User: How does this nanobody sit on its target, a putative pre-16S rRNA nuclease?

Target: MRKIALDVGDKTIGVAVSDELLLTANGITTISRVGIRKDAGKIMDYIKEYNCDTVVIGLPKKLDGTDSIQTEKVYEFKTMLENKLRSSGMADIAVVFQDERLTTVMAERILIEADLSRKKRKDVIDKQAAVLILQGYLDKLAFERKQQN

Starting nanobody: QVQLVESGGGLVQAGGSLRLSCAVSGRIFGNQNMGWFRQAPGKEREFVATIIGILDITLYADSVKGRFTISRDTAKNMVFLQMNSLKIEDTALYYCAVSPGGGFYGFSSAEGYNYWGQGTQVTVSS

The two are predicted to dock like this:
Amino acid sequence: MRKIALDVGDKTIGVAVSDELLLTANGITTISRVGIRKDAGKIMDYIKEYNCDTVVIGLPKKLDGTDSIQTEKVYEFKTMLENKLRSSGMADIAVVFQDERLTTVMAERILIEADLSRKKRKDVIDKQAAVLILQGYLDKLAFERKQQN
Amino acid sequence: QVQLVESGGGLVQAGGSLRLSCAVSGRIFGNQNMGWFRQAPGKEREFVATIIGILDITLYADSVKGRFTISRDTAKNMVFLQMNSLKIEDTALYYCAVSPGGGFYGFSSAEGYNYWGQGTQVTVSS
Repeated sequence: MRKIALDVGDKTIGVAVSDELLLTANGITTISRVGIRKDAGKIMDYIKEYNCDTVVIGLPKKLDGTDSIQTEKVYEFKTMLENKLRSSGMADIAVVFQDERLTTVMAERILIEADLSRKKRKDVIDKQAAVLILQGYLDKLAFERKQQN
Repeated sequence: QVQLVESGGGLVQAGGSLRLSCAVSGRIFGNQNMGWFRQAPGKEREFVATIIGILDITLYADSVKGRFTISRDTAKNMVFLQMNSLKIEDTALYYCAVSPGGGFYGFSSAEGYNYWGQGTQVTVSS
């Protein structure tokens, strides 16, 4: 079954879905937010369409160890989605967080090697945020599978 | 299964231009890395250029930077290498390659790629 990842922001939600072999993350869409309940409903439609068993929600970069307003809004969205999954008989679908920091640092280093300006690097990372979240999760799963042997 | 077929090689005078094409068929994913490598007689296969799929950016070996341009046509599953200002040192068998997944590692080494074409010969004469 596939994995789906979300880059939950104030105005938009970036959406990416994996292949069935869990090798690549592919961007699907960017949802314009209209309200937390309706937004979660759209995500449930994608979960069904792509036959996903896991929702991966990116945690925003944590600066100075303090929680941000953005972090609290991400927790709120996760709770709403879990409630809708439970009430719709989809409680066995996992909703997990993925720390975005390592994948973002590695992407930044590659973009510096490619001689992109700071402004262009931010644009690329912002554009690909959901894909980066999901690819980091897929890489973690692949690493954990090798360590079990 | 993924199959790669390179074309566009040939004989060209130094300072000239050549465009290589790579037709990719089979099951591919949009965020795999797609690259070009080359091998001169008696030398190791070396990195030329890649598109890092997950970031949608290009990287080049220092020896070809500013002269070569990698691009792709995702609708046609094609990868291209535009080679300008060719030098005798660019003479080699050029290979197209695709990575197994969307990872960030190994994009500039042969070990990061699972599928290879049979290559197209580029010969630069004085």

Reply: Numbering is sequential along each chain, not by an antibody scheme. In CDR2, I54 meets target V131 and Q135, while L55, I57 and L59 cover a largely hydrophobic helical surface including target A107, I110, L111 and A114. CDR3 adds the aromatic F104, Y105 and F107 around target M106 and I110. Binder F29, N31 and G102 hold the target's D19–A25 stretch, and framework K65 forms a salt bridge with target D115.

All structures and binding effects here are predictions, not experimental findings.

User: What do F107→Y and N114→G do together?

Reply: In CDR3, F107 rests against target I110, while N114 has no lasting target contact. The calculation favors the pair, which becomes the reference, the design that new substitutions build on and are compared with. Y107 keeps target I110 and hydrogen-bonds to target E113. Binder I54 gains a backbone hydrogen bond to target Q128, and binder F104 reaches target A107. The added hydroxyl plausibly helps, but the two substitutions' effects cannot be separated.

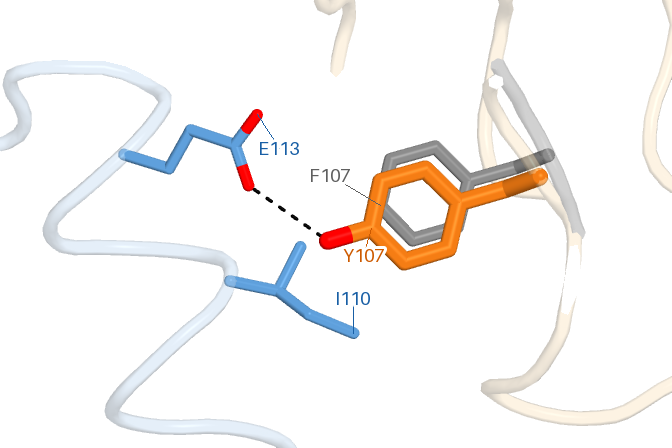
F107→Y beside target I110 and E113, with the old side chain gray, the new one orange and target residues blue. Each close-up shows one of several predicted models, with close polar atoms joined by dashes; the text follows the consensus of the predictions, so the two can differ.

User: What about G102→M?

Reply: This CDR3 glycine forms a backbone-to-backbone hydrogen bond with target L23. Methionine is disfavored, so glycine stays. The new side chain meets target T24 and Q135, but the bond disappears, as does binder F104's contact with target T103. A side chain may prevent the close backbone approach that glycine allows.

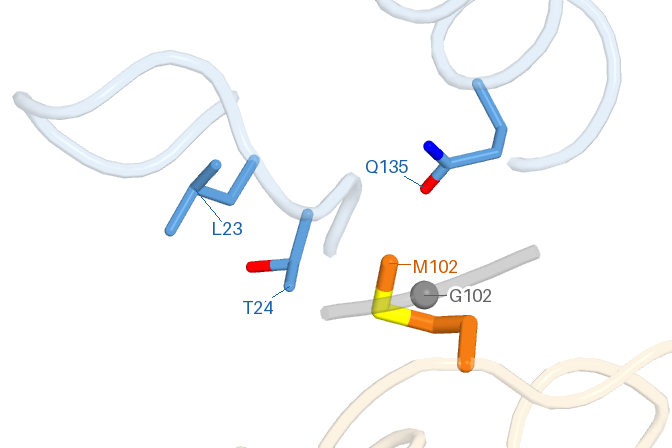
G102→M with target L23, T24 and Q135.

User: And L55→W with Y107→W?

Reply: Binder L55 lies among target A107, I110, L111 and V124, and binder Y107 engages target I110 and E113. The calculation shows no clear preference, and the reference stands. W55 additionally reaches target Q128 and L132, while W107 keeps its neighbors without the hydrogen bond. Binder I54 loses its bond to target Q128, and binder I57 and F104 leave target L111 and T103, respectively. Gains and losses may cancel.

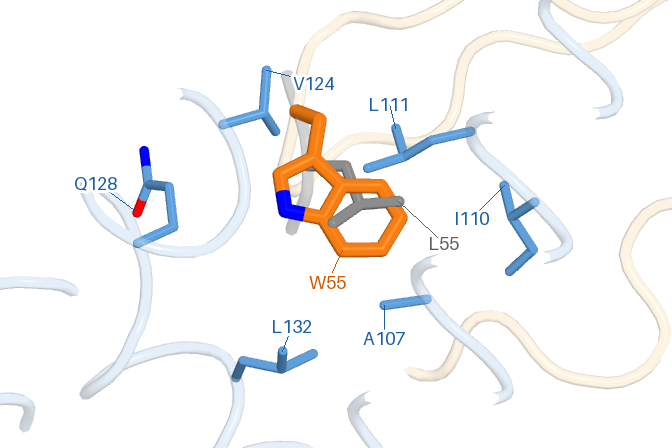
L55→W among target A107, I110, L111, V124, Q128 and L132.

User: How does F29→H fare?

Reply: F29, in CDR1, lies against target loop residues D19, L23 and T24. The result is essentially unchanged, so histidine is not adopted. It keeps target D19 and T24 and gives up L23, with a backbone hydrogen bond to T24 perhaps compensating.

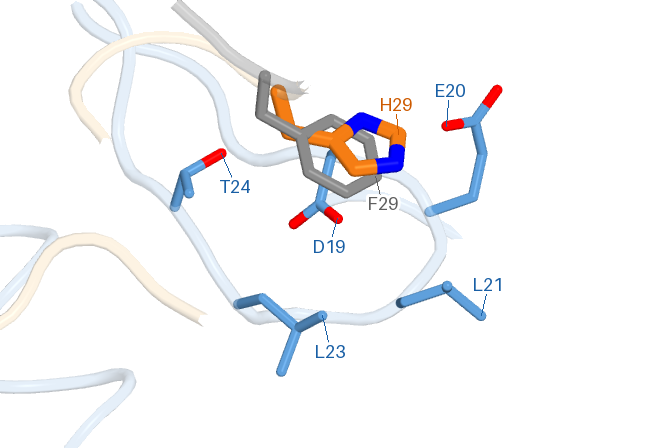
F29→H beside target D19, E20, L21, L23 and T24.

User: And F29→W?

Reply: The phenylalanine again starts against target D19, L23 and T24. This design also comes out level, and F29 remains. Tryptophan keeps those contacts and adds target L21, suggesting that this loop accepts different rings without rewarding extra size.

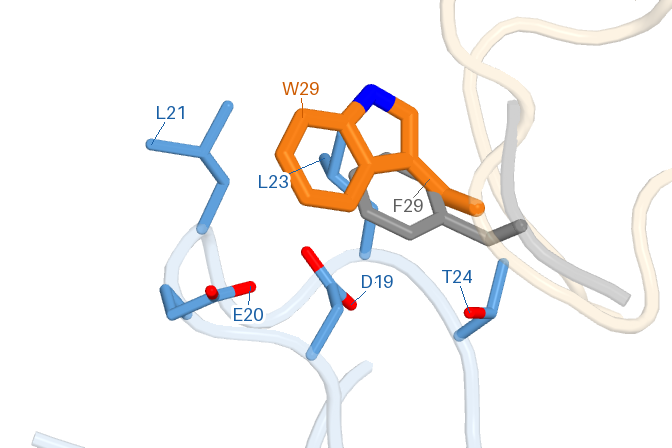
F29→W beside target D19, E20, L21, L23 and T24.

User: What happens with I52→L?

Reply: I52, in CDR2, only grazes target I110. Leucine is neither favored nor disfavored, and is not kept. It settles more fully against that residue, but apparently this exchange of similar hydrophobic side chains adds too little to matter.

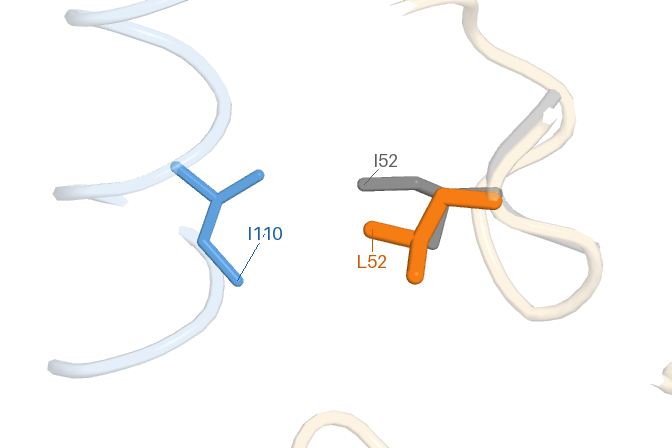
I52→L next to target I110.

User: What about I54→L?

Reply: Binder I54 touches target V131, L132 and Q135 and makes the backbone hydrogen bond to Q128. The calculation rates the designs alike, leaving the reference in place. Leucine retains only target V131 and Q135, and binder F104 loses target T103. The contacts do not explain why these losses are tolerated.

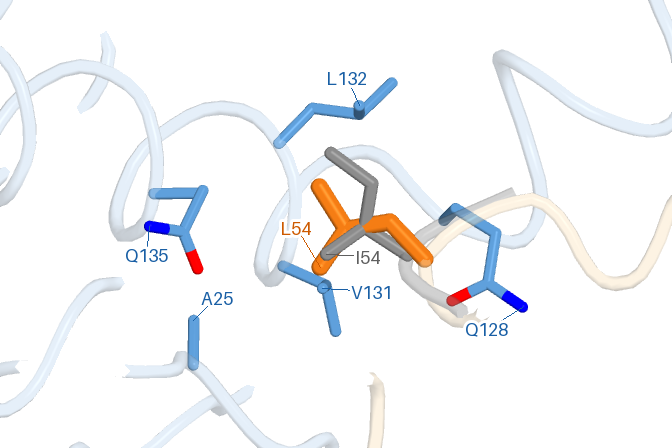
I54→L with target A25, Q128, V131, L132 and Q135.

User: What if I54→V comes with G102→I?

Reply: Binder I54 engages the target helix from Q128 to Q135, and binder G102 bonds to the backbone of target L23. The combination is strongly disfavored and is dropped. V54 keeps target L132 and Q135 but loses V131 and the Q128 bond. I102 loses the L23 bond and merely brushes target D139, although binder N31 gains target T24. Both sites may be loosened, but this design alone cannot apportion the cost.

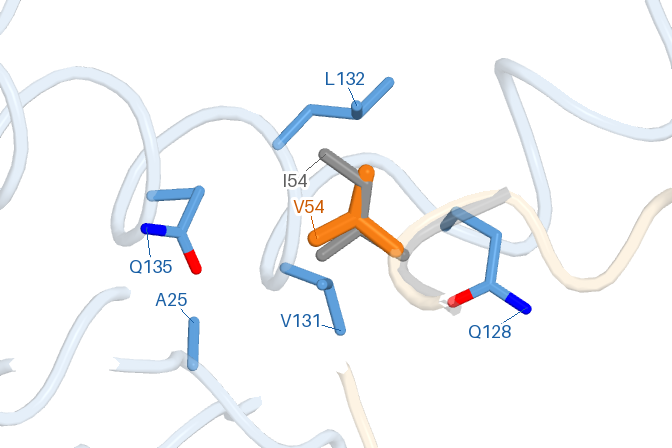
I54→V with target A25, Q128, V131, L132 and Q135.

User: And G102→I alone?

Reply: The glycine's partner is again the backbone of target L23. The calculation disfavors isoleucine, though less than the pair, and the reference holds. Like methionine, it meets target T24 and Q135 while the backbone bond and binder F104's contact with target T103 vanish. The milder penalty suggests that I54→V adds harm in the combination.

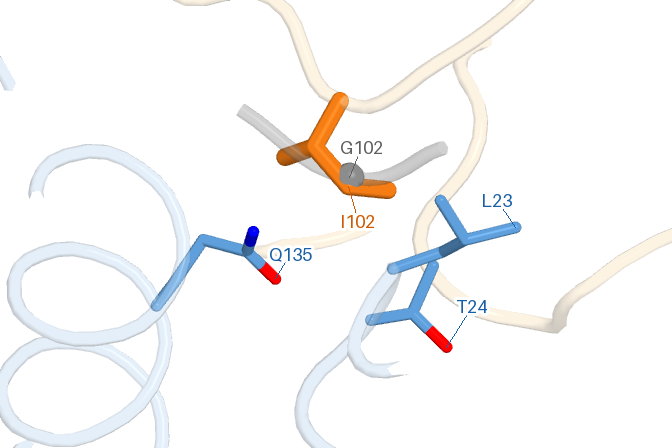
G102→I with target L23, T24 and Q135.

User: How about G102→N?

Reply: This puts a polar side chain where glycine bonds to target L23. It too is disfavored and set aside. Asparagine only skims target L23, T24, Q135 and D139, and both the L23 bond and binder I54's bond to target Q128 are lost. The difficulty therefore seems to lie in having a side chain, whether polar or nonpolar.

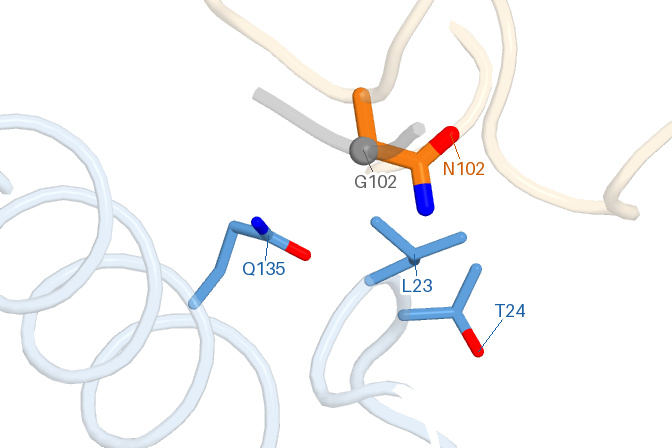
G102→N with target L23, T24 and Q135.

User: What does D56→G do?

Reply: D56, in CDR2, makes no sustained contact with the target. Glycine is favored by the calculation and enters the reference. It makes no steady contact either, but binder I57 gains target L116 while binder L55 loses target V124. The effect is probably indirect: glycine may let the loop settle differently, or removing a charge near a hydrophobic surface may help.

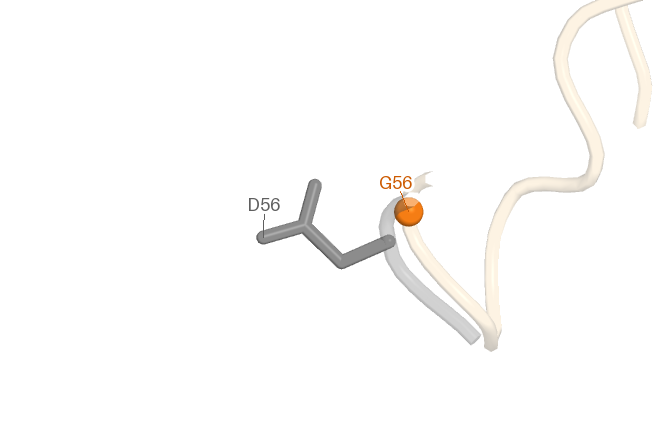
D56→G, with no target residue close enough to be drawn.

User: And G102→L on that reference?

Reply: Binder G102 still makes its backbone bond with target L23. Leucine is heavily disfavored, so glycine is retained. The side chain lies against target Q135 and D139, and the bond is again absent. Side-chain contacts apparently cannot replace that backbone pairing, though they do not explain why this penalty is so large.

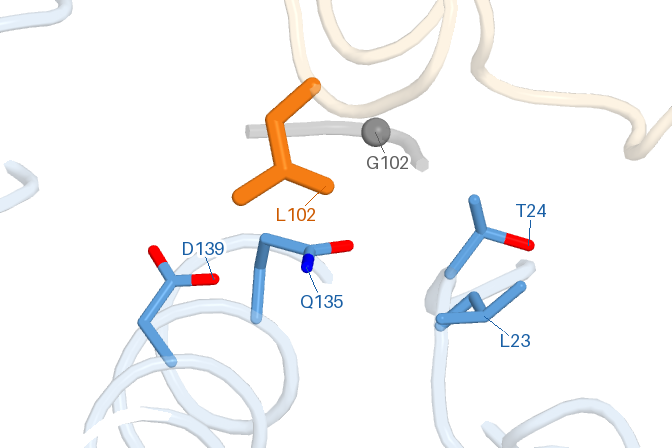
G102→L with target L23, T24, Q135 and D139.

User: What about L55→F?

Reply: Binder L55 now touches target A107, I110 and L111. The predicted outcome is about the same, and leucine stays. Phenylalanine exchanges target I110 for V124 and L132, while binder I57 loses target L116. This hydrophobic patch seems to accommodate a ring by redistributing contacts, without net benefit.

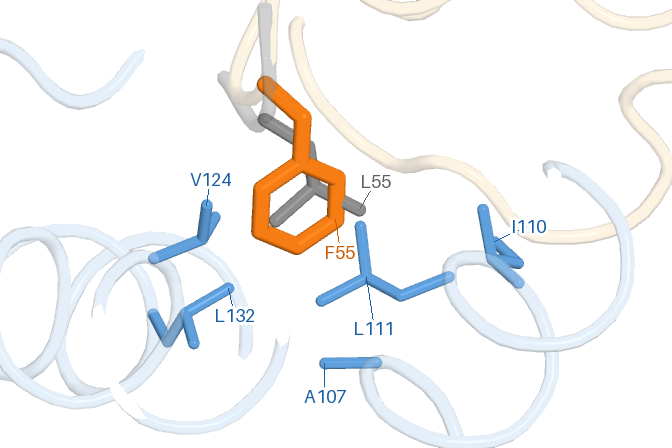
L55→F among target A107, I110, L111, V124 and L132.

User: How does Y107→D compare?

Reply: Binder Y107 leans on target I110 and hydrogen-bonds to target E113. The calculation disfavors aspartate, so tyrosine remains. D107 forms a salt bridge with target R109 but gives up both earlier interactions, and binder I57 loses target L116. The salt bridge probably cannot repay the lost ring contact, and a negative charge near target E113 may also cost something.

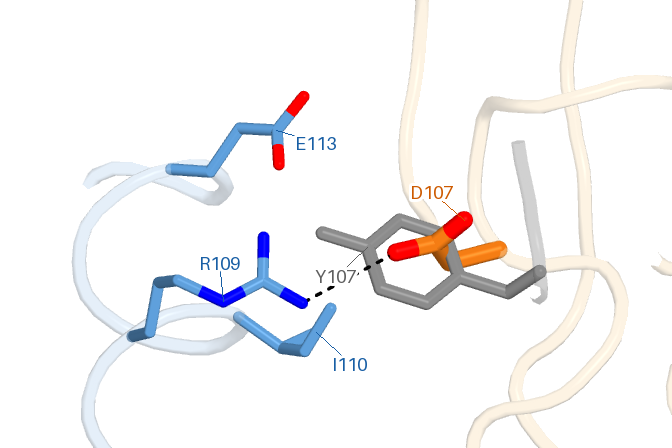
Y107→D beside target R109, I110 and E113.

User: What happens with I57→V?

Reply: I57, in CDR2, contacts target L111 and L116. Valine is favored, and this design becomes the reference. Although smaller, it keeps both contacts and adds target A114. The shorter branched side chain may fit more snugly where the target helix gives way to a loop.

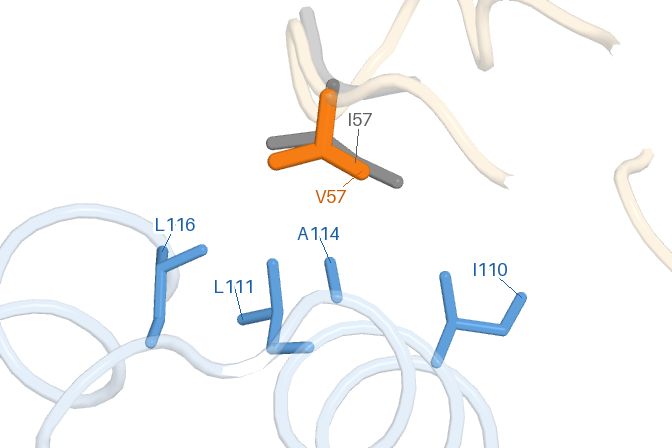
I57→V with target I110, L111, A114 and L116.

User: And P100→R?

Reply: P100, in CDR3, has only a glancing contact with target L23. Arginine makes no appreciable difference to the calculation and is not carried forward. Its contact is just as marginal, suggesting that this position contributes little to the interface.

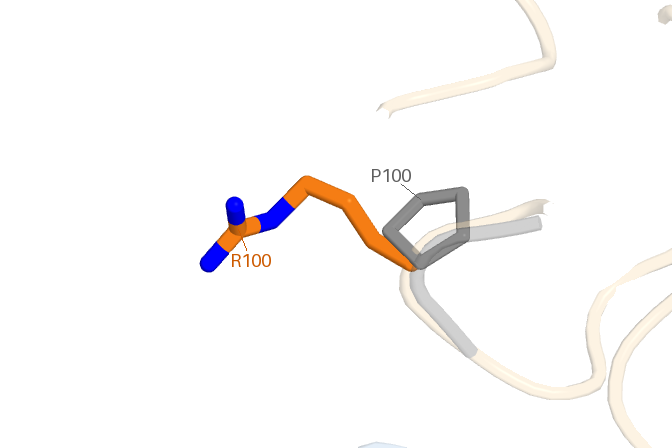
P100→R, with no target residue near enough to be shown.

User: Which design is best overall?

Reply: The one carrying D56→G, I57→V, F107→Y and N114→G. The calculation strongly favors it over the start, and its interface is predicted with confidence.

Final nanobody: QVQLVESGGGLVQAGGSLRLSCAVSGRIFGNQNMGWFRQAPGKEREFVATIIGILGVTLYADSVKGRFTISRDTAKNMVFLQMNSLKIEDTALYYCAVSPGGGFYGYSSAEGYGYWGQGTQVTVSS

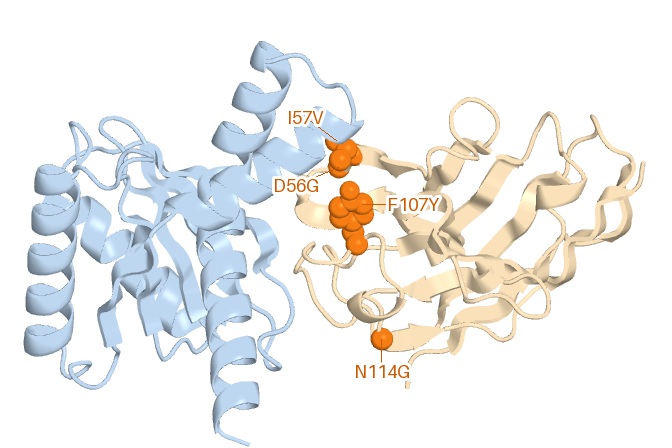
The final complex, with the target pale blue, the binder pale orange and side chains that differ from the start as orange spheres.

User: What does this target want from a binder?

Reply: The predictions favor hydrophobic cover for its helices. CDR2 supplies aliphatic side chains: I54 against target V131, L132 and Q135, L55 against target A107, I110 and L111, a compact V57 against target L111, A114 and L116, and L59 against target E113 and A114. Glycine is preferred to aspartate at binder position 56. CDR3 supplies rings: F104 and Y105 around target M106, and Y107 over target I110 with a hydrogen bond to E113, although tyrosine's gain is seen only alongside N114→G.

Along the target's loop and strand, the favored design pairs binder G102 with the backbone of target L23 and binder N31 with that of target A25. Binder R27 forms a salt bridge with target E20, and binder position 29 accepts several rings.

The predictions argue against replacing binder G102, especially by leucine or by isoleucine together with I54→V, and against trading binder Y107 for aspartate. Larger rings at binder positions 29 and 55 bring no predicted gain in binding.